Large ribosomal subunit protein eL31 from Panax ginseng posed a mixed chemical problem. Lysines and arginines lay beside aromatic and aliphatic side chains, so an antibody had to cover nonpolar surface while leaving the charges either paired or in water. Every structure and binding outcome described here came from computation, and none was measured.

The target sequence was: MVEKTKGRKEEVVTREYTINLHKRLHGCTFKKKAPNAIKEIRKFAQKAMGTKDVRVDVKLNKQIWSRGIRSVPRRVRVRIARKRNDDEDAKEELYSLVTVAKIPAGTLKGLGPQIIEEDDE

The starting antibody Fv was: VH: QVQLVQSGAEVKKPGSSVKVSCKASGYDFEEHPHHWVRQAPGQGLEWIGVIVQEYSLTAYNQKFKGRATITADKSTSTAYMELSSLRSEDTAVYYCARLSVSVDYTESDRPVWGQGTLVTVSS VL: QIQLTQSPSSLSASVGDRVTITCSASSSIYNVYWYQQKPGKAPKAWIYKTSNLESGVPSRFSGSGSGTDYTLTISSLQPEDFATYYCQQRLLLEYTFGGGTKVEIK

Co-folded model of the target and the binder:
């Protein structure tokens, strides 16, 4: 019997980022800010992970939309996890899942990239 | 026409700082991440950090955290890297580079490297 | 940070030999990028997204791999292939390089 860990489950790679949305959303109307914020988060995740398939978690989407129509945050903290597509016929072997991360009150500035070690969900 | 032009070689004393500039031309500077990479004589490539001006984000190799500062000036399309508390081990050629990842590899995803800036730290 | 370990650190081979260079990541990554560097010059992009040759790269070069293990192969080594080869990962804007593999021609 081969001792090698054949077929070892790939480790999920997860990072948290604070994204400055203010610059990218300048000039948007209130009604367009939420969808544009999601678009910019998706673009960021694609650039960070190099994955075409980016999935935005329902909780993040709700947070962007439900903080009142006029209060899209200037900065948002996101957690991006790269995961393997289970569909063997998928064009993309990997996808990125973007979820919300909390920013402690009074600490919005200075938060840098953070490595998150956690089990795959 | 796409190019990165760096400032000239510098000789520094231990304990001082150096700031290397990197002027971009031929592309939209703000839409691309800019990286700093160094190479000590006879050694390999070592990533220092990145500025992603599009999202106002910087990130650093932990080895350089606290000593390296990467900034950019959009009005001049110039990136800067400052390294403080210099030591002889910091003697290296410092490169700036446009490096990115995208879902589709296009001409704008091709790496662009500056010519390198030799920084010599000696007493 | 994701570390990349290249093996071997150096090698000597004859013209016509098949040469294989490995790049192992400390955590699973999606792709590697390979560079060729000759003395006194900036690195040249060589292979992008694991297996795709940059324009002008001879077809004797190939790349493969997934997860943590990646390779660059030269099917028939030529004198102009004398150089140092670096792998790079570009995940999460935390770009890292392997330590390099110096290829010397006997």
């Amino acid at each position: 019997m081969v001792e090698k860990t054949k077929g070892r489950k790939e480790e999920v790679v997860t990072r948290e980022y604070t994204i400055n949305l203010h610059k990218r959303l300048h000039g948007c109307t209130f009604k367009k800010k939420a969808p544009n914020a999601i678009k910019e988060i998706r673009k960021f995740a694609q650039k960070a992970m190099g994955t075409k398939d980016v999935r935005v978690d329902v909780k993040l989407n709700k947070q962007i939309w439900s903080r009142g129509i006029r209060s899209v945050p200037r900065r948002v903290r996101v957690r991006i996890a790269r995961k393997r597509n289970d569909d063997e016929d998928a064009k993309e072997e990997l996808y990125s899942l973007v979820t919300v991360a909390k920013i402690p009150a009074g600490t919005l500035k200075g938060l840098g990239p953070q490595i998150i070690e956690e089990d795959d969900e | 026409q796409v190019q990165l032009v760096q400032s000239g070689a510098e000789v520094k004393k231990p304990g001082s700082s150096v700031k290397v500039s990197c002027k971009a031309s031929g592309y939209d500077f703000e839409e691309h991440p800019h990286h700093w990479v160094r190479q000590a004589p006879g050694q390999g490539l070592e990533w220092i950090g990145v500025i992603v001006q599009e999202y106002s984000l910087t990130a650093y190799n932990q080895k350089f955290k606290g000593r390296a500062t990467i900034t950019a000036d959009k009005s001049t399309s110039t990136a800067y890297m400052e390294l403080s508390s210099l030591r002889s081990e910091d003697t290296a050629v410092y490169y700036c580079a446009r490096l990115s990842v995208s879902v589709d590899y296009t001409e704008s995803d091709r790496p662009v490297w500056g010519q390198g800036t030799l920084v010599t730290v000696s007493s | 940070q994701i570390q990349l370990t290249q093996s071997p650190s150096s090698l000597s081979a004859s013209v016509g030999d098949r040469v294989t260079i490995t790049c192992s990541a400390s955590s699973s990554i999606y792709n590697v990028y390979w560079y060729q560097q000759k003395p006194g010059k900036a690195p040249k992009a060589w292979i992008y997204k694991t297996s795709n040759l940059e324009s002008g790269v001879p077809s004797r070069f190939s790349g493969s791999g997934s997860g943590t293990d990646y390779t660059l192969t030269i099917s028939s080594l030529q004198p102009e292939d004398f150089a140092t080869y670096y792998c790079q990962q570009r995940l999460l804007l935390e770009y890292t390089f392997g330590g390099g593999t110096k290829v010397e021609i006997k």

Residues were numbered sequentially along each chain, without a standard antibody scheme. Heavy and light denote the antibody's chains, and each round was compared with the working design, the best variant up to that point.

Round 1 made light S27Y in CDR-L1, where the serine had no lasting contact with the target. Computed binding stayed about level, and the mutation was not kept. The tyrosine lay against target Lys9, Glu10 and Val13, but covering this extra surface brought no evident benefit.

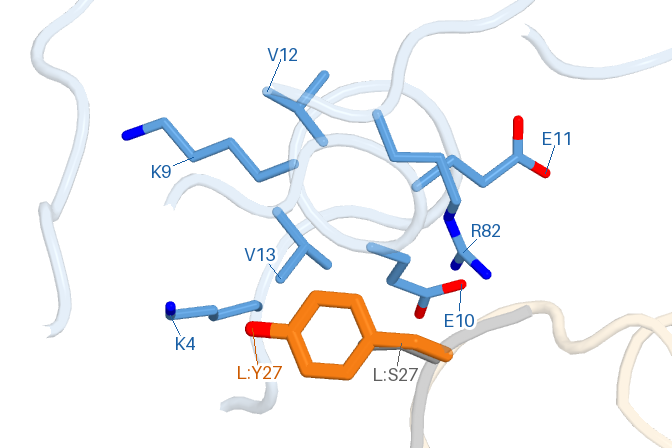
Light S27Y near target Lys9, Glu10 and Val13, with the old binder overlaid on the new pose, the old side chain gray, the new one orange and target residues blue. These views use one predicted model apiece and draw its polar contacts as dashes; only those that persist from model to model count as bonds in the text.

Round 2 tested heavy Q53E in CDR-H2. The glutamine formed a backbone hydrogen bond with target Lys23. The mutation was predicted to be harmful and was dropped. No reliable pose emerged to explain why, but an acid placed near a lysine evidently did not guarantee a useful salt bridge.

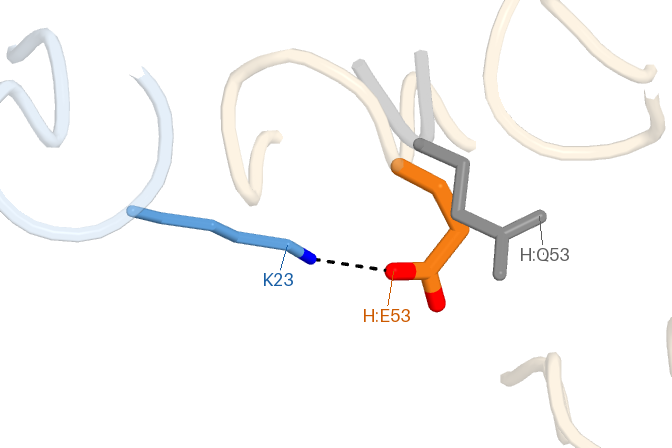
Heavy Q53E beside target Lys23.

Round 3 combined heavy E31Q, heavy E54Q and light Y30W. Heavy Glu31 grazed target Lys47, heavy Glu54 formed salt bridges with target Arg24 and Lys47, and light Tyr30 rested on target Arg82 and Leu94. Computed binding went down sharply, so the working design stood. The antibody could not be placed with confidence. Removing acids that faced basic residues was a plausible cause, although the bulkier tryptophan may also have contributed.

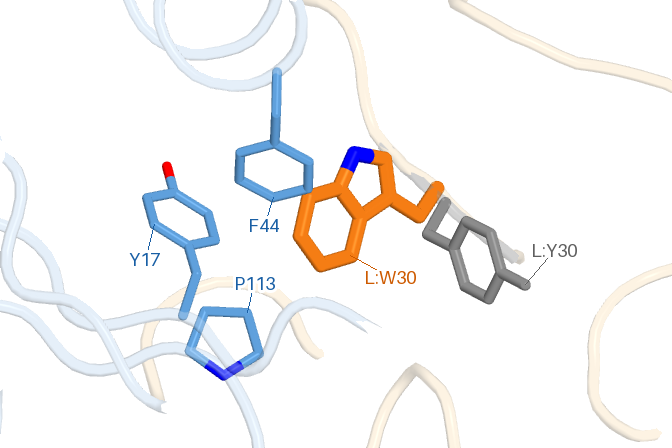
Light Y30W with target Tyr17, Phe44 and Pro113, the old binder overlaid on the new pose.

Round 4 joined heavy E54Q and light S27Y to light L93F in CDR-L3. The glutamate paired with target Arg24 and Lys47, the serine had no steady partner, and the leucine touched target Phe44. The set was predicted to be damaging and was discarded. Its pose was uncertain. Since light S27Y had been harmless alone, the lost charge was a reasonable suspect, but its effect could not be separated from that of the phenylalanine.

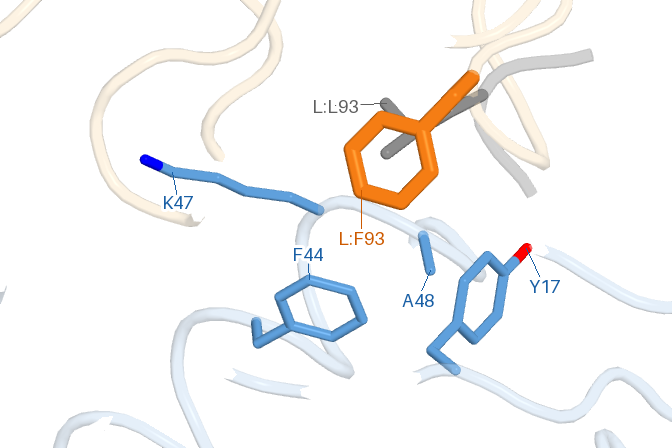
Light L93F among target Tyr17, Phe44, Lys47 and Ala48.

In round 5, light L92A shortened a CDR-L3 leucine that contacted target Val13, Arg15, Tyr17 and Met49 and made backbone hydrogen bonds with Tyr17 and Ala48. Computed binding fell steeply, and the leucine stayed. There was no dependable pose to inspect, but alanine probably left too little nonpolar contact in this otherwise unchanged interface.

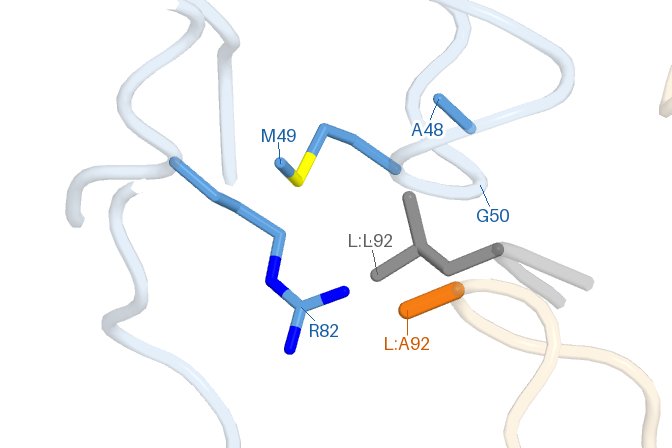
Light L92A with target Ala48, Met49, Gly50 and Arg82, the old binder overlaid on the new pose.

Round 6 brought together heavy L57F, light L92A and light L93F. Heavy Leu57 in CDR-H2 touched target Tyr17 and Phe44, light Leu92 covered the patch around target Val13 and Met49, and light Leu93 met target Phe44. Computed binding went up greatly, and all three mutations entered the working design.

Heavy Phe57 contacted target Tyr17, Phe44 and Pro113, while light Phe93 reached target Tyr17, Phe44, Lys47 and Ala48. Light Ala92 kept the backbone hydrogen bonds and still touched target Arg15. The new rings likely formed an aromatic cluster with the target's own, making the leucine at light 92 dispensable. No single mutation could take the credit, and both light mutations had appeared in poorer variants, which showed how much context mattered.

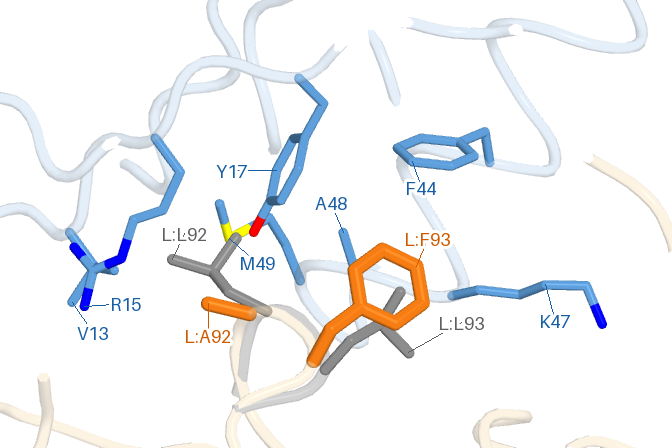
Light L92A and L93F with target Arg15, Tyr17, Phe44, Lys47 and Ala48.

Round 7 tried heavy V52L at a CDR-H2 valine with no consistent target contact. It was predicted to be slightly helpful and was carried forward. The leucine reached target Phe44, suggesting that its extra length extended the nonpolar cluster. Elsewhere, heavy Glu31 gained a salt bridge with target Arg24, while light Tyr30 came away from target Arg82.

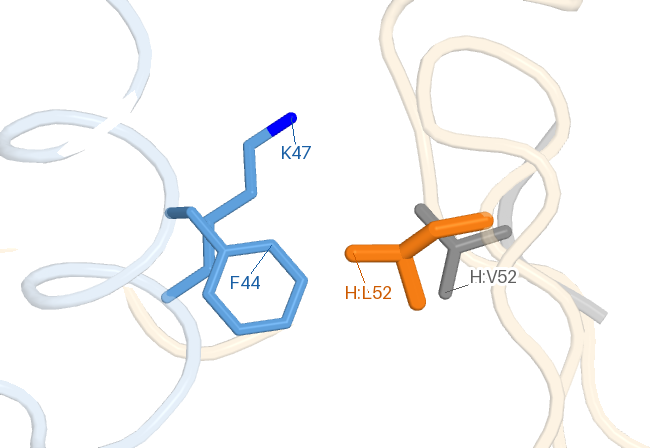
Heavy V52L near target Phe44 and Lys47.

Round 8 made heavy Q53L, heavy S56D and light I29V. The glutamine had its backbone hydrogen bond with target Lys23, the serine sat against target Asn20, and the isoleucine only brushed target Arg82. Together the mutations were predicted to be tolerated without real gain, and none was adopted. Heavy Asp56 hydrogen-bonded to target Asn20, whereas heavy Leu53 scarcely reached target Lys23. Small gains and losses may have cancelled.

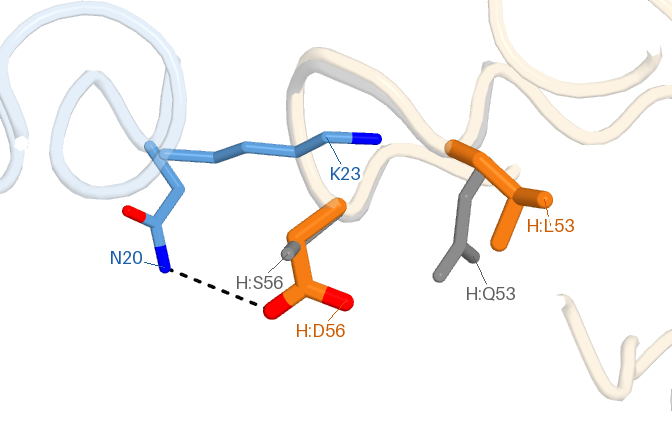
Heavy S56D and Q53L beside target Asn20 and Lys23.

Round 9 turned to heavy Y55N in CDR-H2. The tyrosine lay against target Ile19, Arg24 and Phe44, hydrogen-bonded to Glu40, and shared a main-chain hydrogen bond with Asn20. The mutation was predicted to be very harmful and was rejected. No convincing complex resulted. Asparagine was probably too small and polar to replace the ring, and too short to reach the same hydrogen-bond partner.

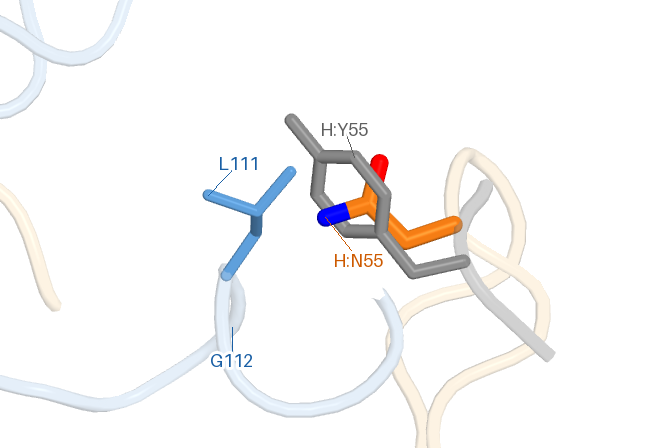
Heavy Y55N with target Leu111 and Gly112, the old binder overlaid on the new pose.

Round 10 tested heavy Y55F, which kept the ring that touched target Ile19, Arg24 and Phe44 but removed the hydroxyl available to target Glu40. Computed binding dropped a long way, and the tyrosine was retained. The pose was again unresolved. The result suggested that, with these neighbours, the ring was not enough without its hydrogen bond.

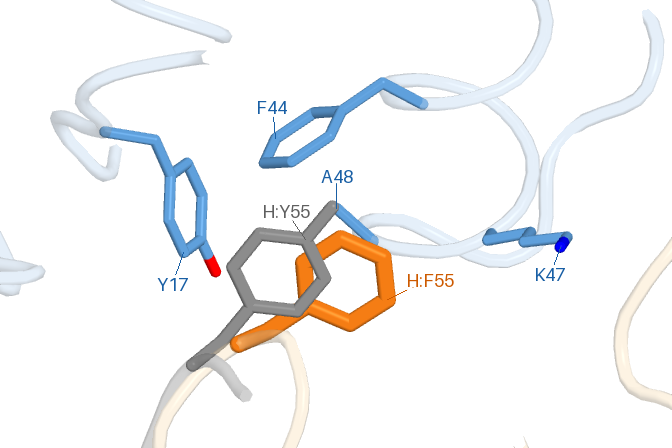
Heavy Y55F with target Tyr17, Phe44, Lys47 and Ala48, the old binder overlaid on the new pose.

In round 11, light L91V changed a CDR-L3 leucine that contacted target Val13, Met49 and Arg82. It was predicted to be harmless but offered no advantage, leaving the working design unchanged. Valine lost target Met49 while holding Val13 and Arg82, so a smaller aliphatic group appeared sufficient there.

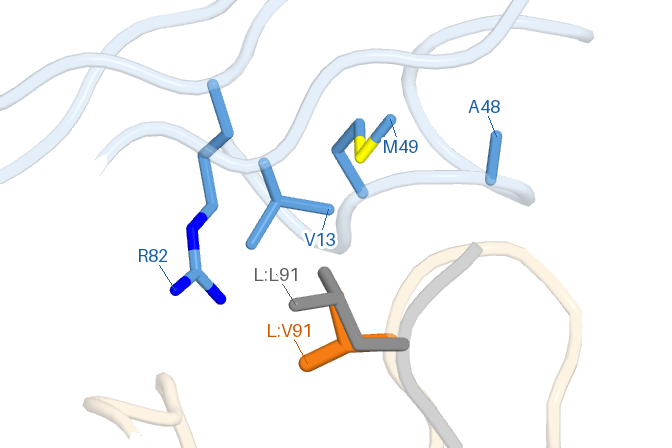
Light L91V among target Val13, Ala48, Met49 and Arg82.

Round 12 combined heavy Y55F, S56D and V103P. The tyrosine linked its nonpolar patch to target Glu40, the serine touched target Asn20, and the CDR-H3 valine rested on target Thr51 and Lys52. Computed binding hardly moved, and the set was not taken forward.

Heavy Phe55 preserved the ring contacts without the hydrogen bonds, and heavy Pro103 touched target Lys52. Heavy Asp56 formed a hydrogen bond with target Asn20 and a salt bridge with target Lys23. These polar links may have made up for the hydroxyl whose removal had been so costly alone, although the proline could also have played a part.

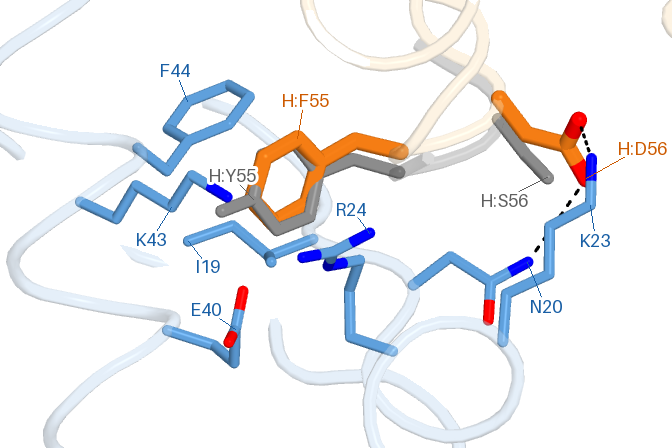
Heavy Y55F and S56D with target Ile19, Asn20, Lys23, Arg24, Glu40 and Phe44.

Round 13 introduced heavy E54Y, light A92Q and light F93Y. The glutamate lay along target Arg24 and paired with Lys47, the alanine made backbone hydrogen bonds with target Tyr17 and Ala48, and the phenylalanine sat in the aromatic cluster. This combination was predicted to be severely damaging and was set aside. Without a trustworthy pose, the cause remained open: a lost salt bridge, crowding at light 92 and a buried hydroxyl at light 93 were all possible.

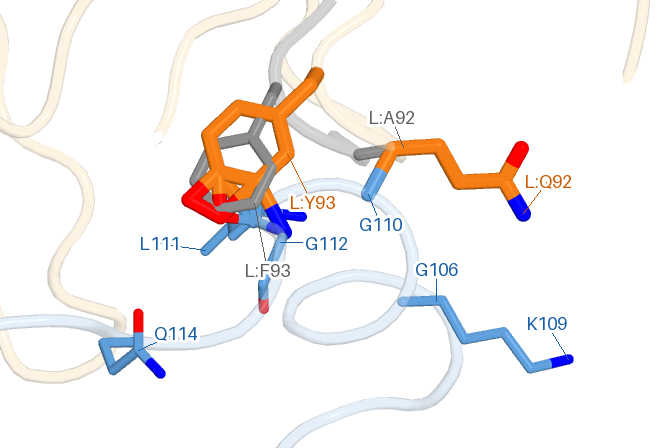
Light F93Y and A92Q with target Lys109, Leu111 and Gln114, the old binder overlaid on the new pose.

Round 14 grouped heavy E54Y with heavy S56N and light S28Y. Heavy Glu54 engaged target Arg24 and Lys47, and heavy Ser56 met target Asn20. Light Ser28 touched target Glu10 and Glu11, with backbone hydrogen bonds to Glu10 and Arg82. Computed binding went far down, and nothing was kept. The model gave no clear placement. Every variant that replaced heavy Glu54 had fared worse, which pointed to its charge, though it was never mutated alone.

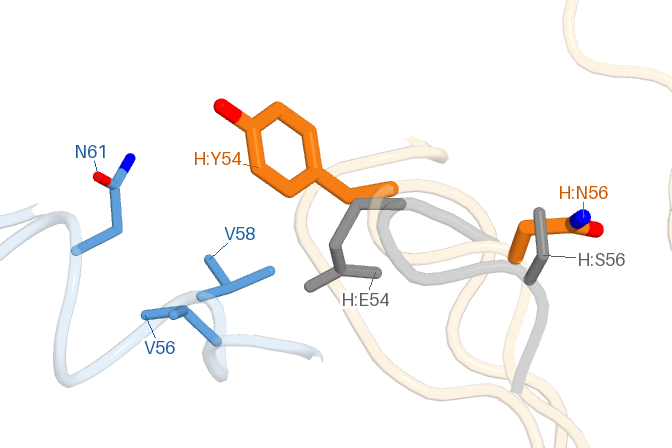
Heavy E54Y and S56N with target Val56, Val58 and Asn61, the old binder overlaid on the new pose.

Round 15 made light I29D in CDR-L1, where the isoleucine had only a glancing contact with target Arg82. The mutation was predicted to be advantageous and joined the working design. Aspartate also barely reached that arginine, so direct contact did not explain the gain. Elsewhere, heavy Tyr55 settled against target Glu40, heavy Val103 against target Gln46, and light Ala92 against target Met49. Longer-range attraction to nearby basic residues, or a small loop adjustment, may have been responsible.

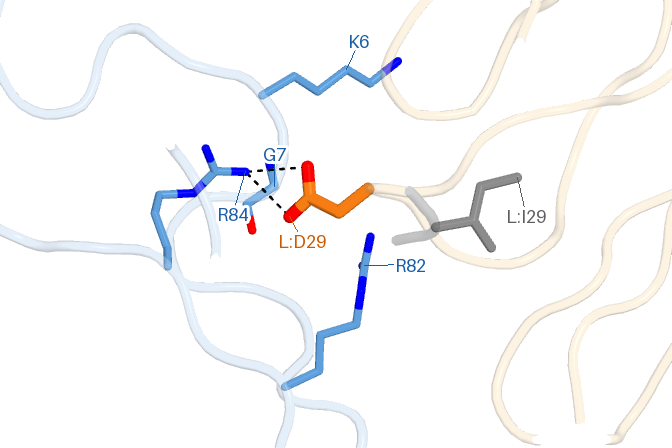
Light I29D with target Lys6, Gly7, Arg82 and Arg84.

Round 16 tested heavy E31N, V101E and V103Q. Heavy Glu31 had a salt bridge with target Arg24 and a backbone hydrogen bond with Lys47. Heavy Val101 skimmed target Gln46, Lys47 and Gly50, while heavy Val103 contacted target Gln46, Thr51 and Lys52. Computed binding went down, and the mutations were left out.

The pose shifted. Heavy Asn31 hydrogen-bonded to target Arg24, heavy Glu101 hardly met target Lys47, and heavy Gln103 kept only target Lys52. Heavy Leu52 also lost target Phe44, and heavy Glu54 lost its salt bridge with target Lys47. New contacts with target Glu121 apparently failed to offset these losses.

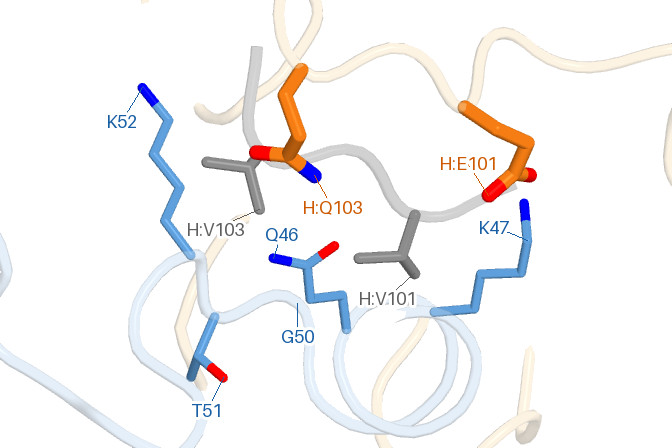
Heavy V103Q and V101E with target Gln46, Lys47, Gly50, Thr51 and Lys52.

The best design overall was the one from round 15, carrying heavy V52L and L57F with light I29D, L92A and L93F. Its computed binding was far better than that of the start, and its interface was modelled with confidence.

Its sequence was: VH: QVQLVQSGAEVKKPGSSVKVSCKASGYDFEEHPHHWVRQAPGQGLEWIGVILQEYSFTAYNQKFKGRATITADKSTSTAYMELSSLRSEDTAVYYCARLSVSVDYTESDRPVWGQGTLVTVSS VL: QIQLTQSPSSLSASVGDRVTITCSASSSDYNVYWYQQKPGKAPKAWIYKTSNLESGVPSRFSGSGSGTDYTLTISSLQPEDFATYYCQQRLAFEYTFGGGTKVEIK

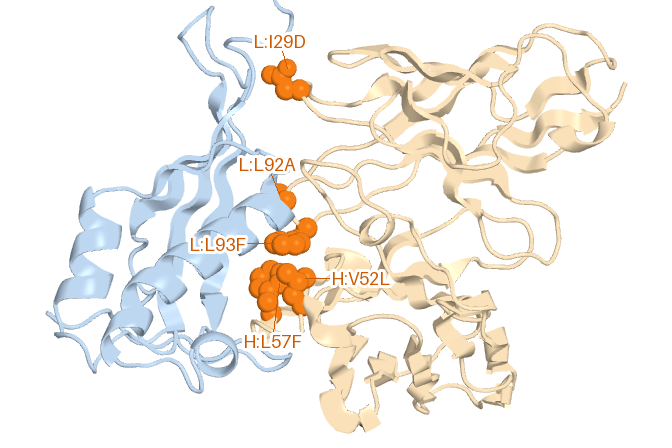
The whole final complex, with the target pale blue, the binder pale orange and side chains that differ from the start as orange spheres.

The predictions favored a nonpolar core around target Tyr17 and Phe44, supplied by phenylalanines at heavy 57 and light 93 and a leucine at heavy 52. Alanine at light 92 preserved backbone hydrogen bonds with target Tyr17 and Ala48, but suited the site only alongside those rings. Heavy 55 was best left as tyrosine, with its ring on target Ile19 and Phe44 and a hydrogen bond to Glu40. Light 91 accepted either leucine or valine.

Around that core, the predictions favored acids at particular places: heavy 31 and 54 facing target Arg24 and Lys47, light 94 (never varied) paired with target Arg15, and light 29 near target Arg82. They disfavored an acid at heavy 53, combinations that removed the charge at heavy 31 or 54, and trimming heavy Tyr55 or light Leu92 without compensating changes nearby.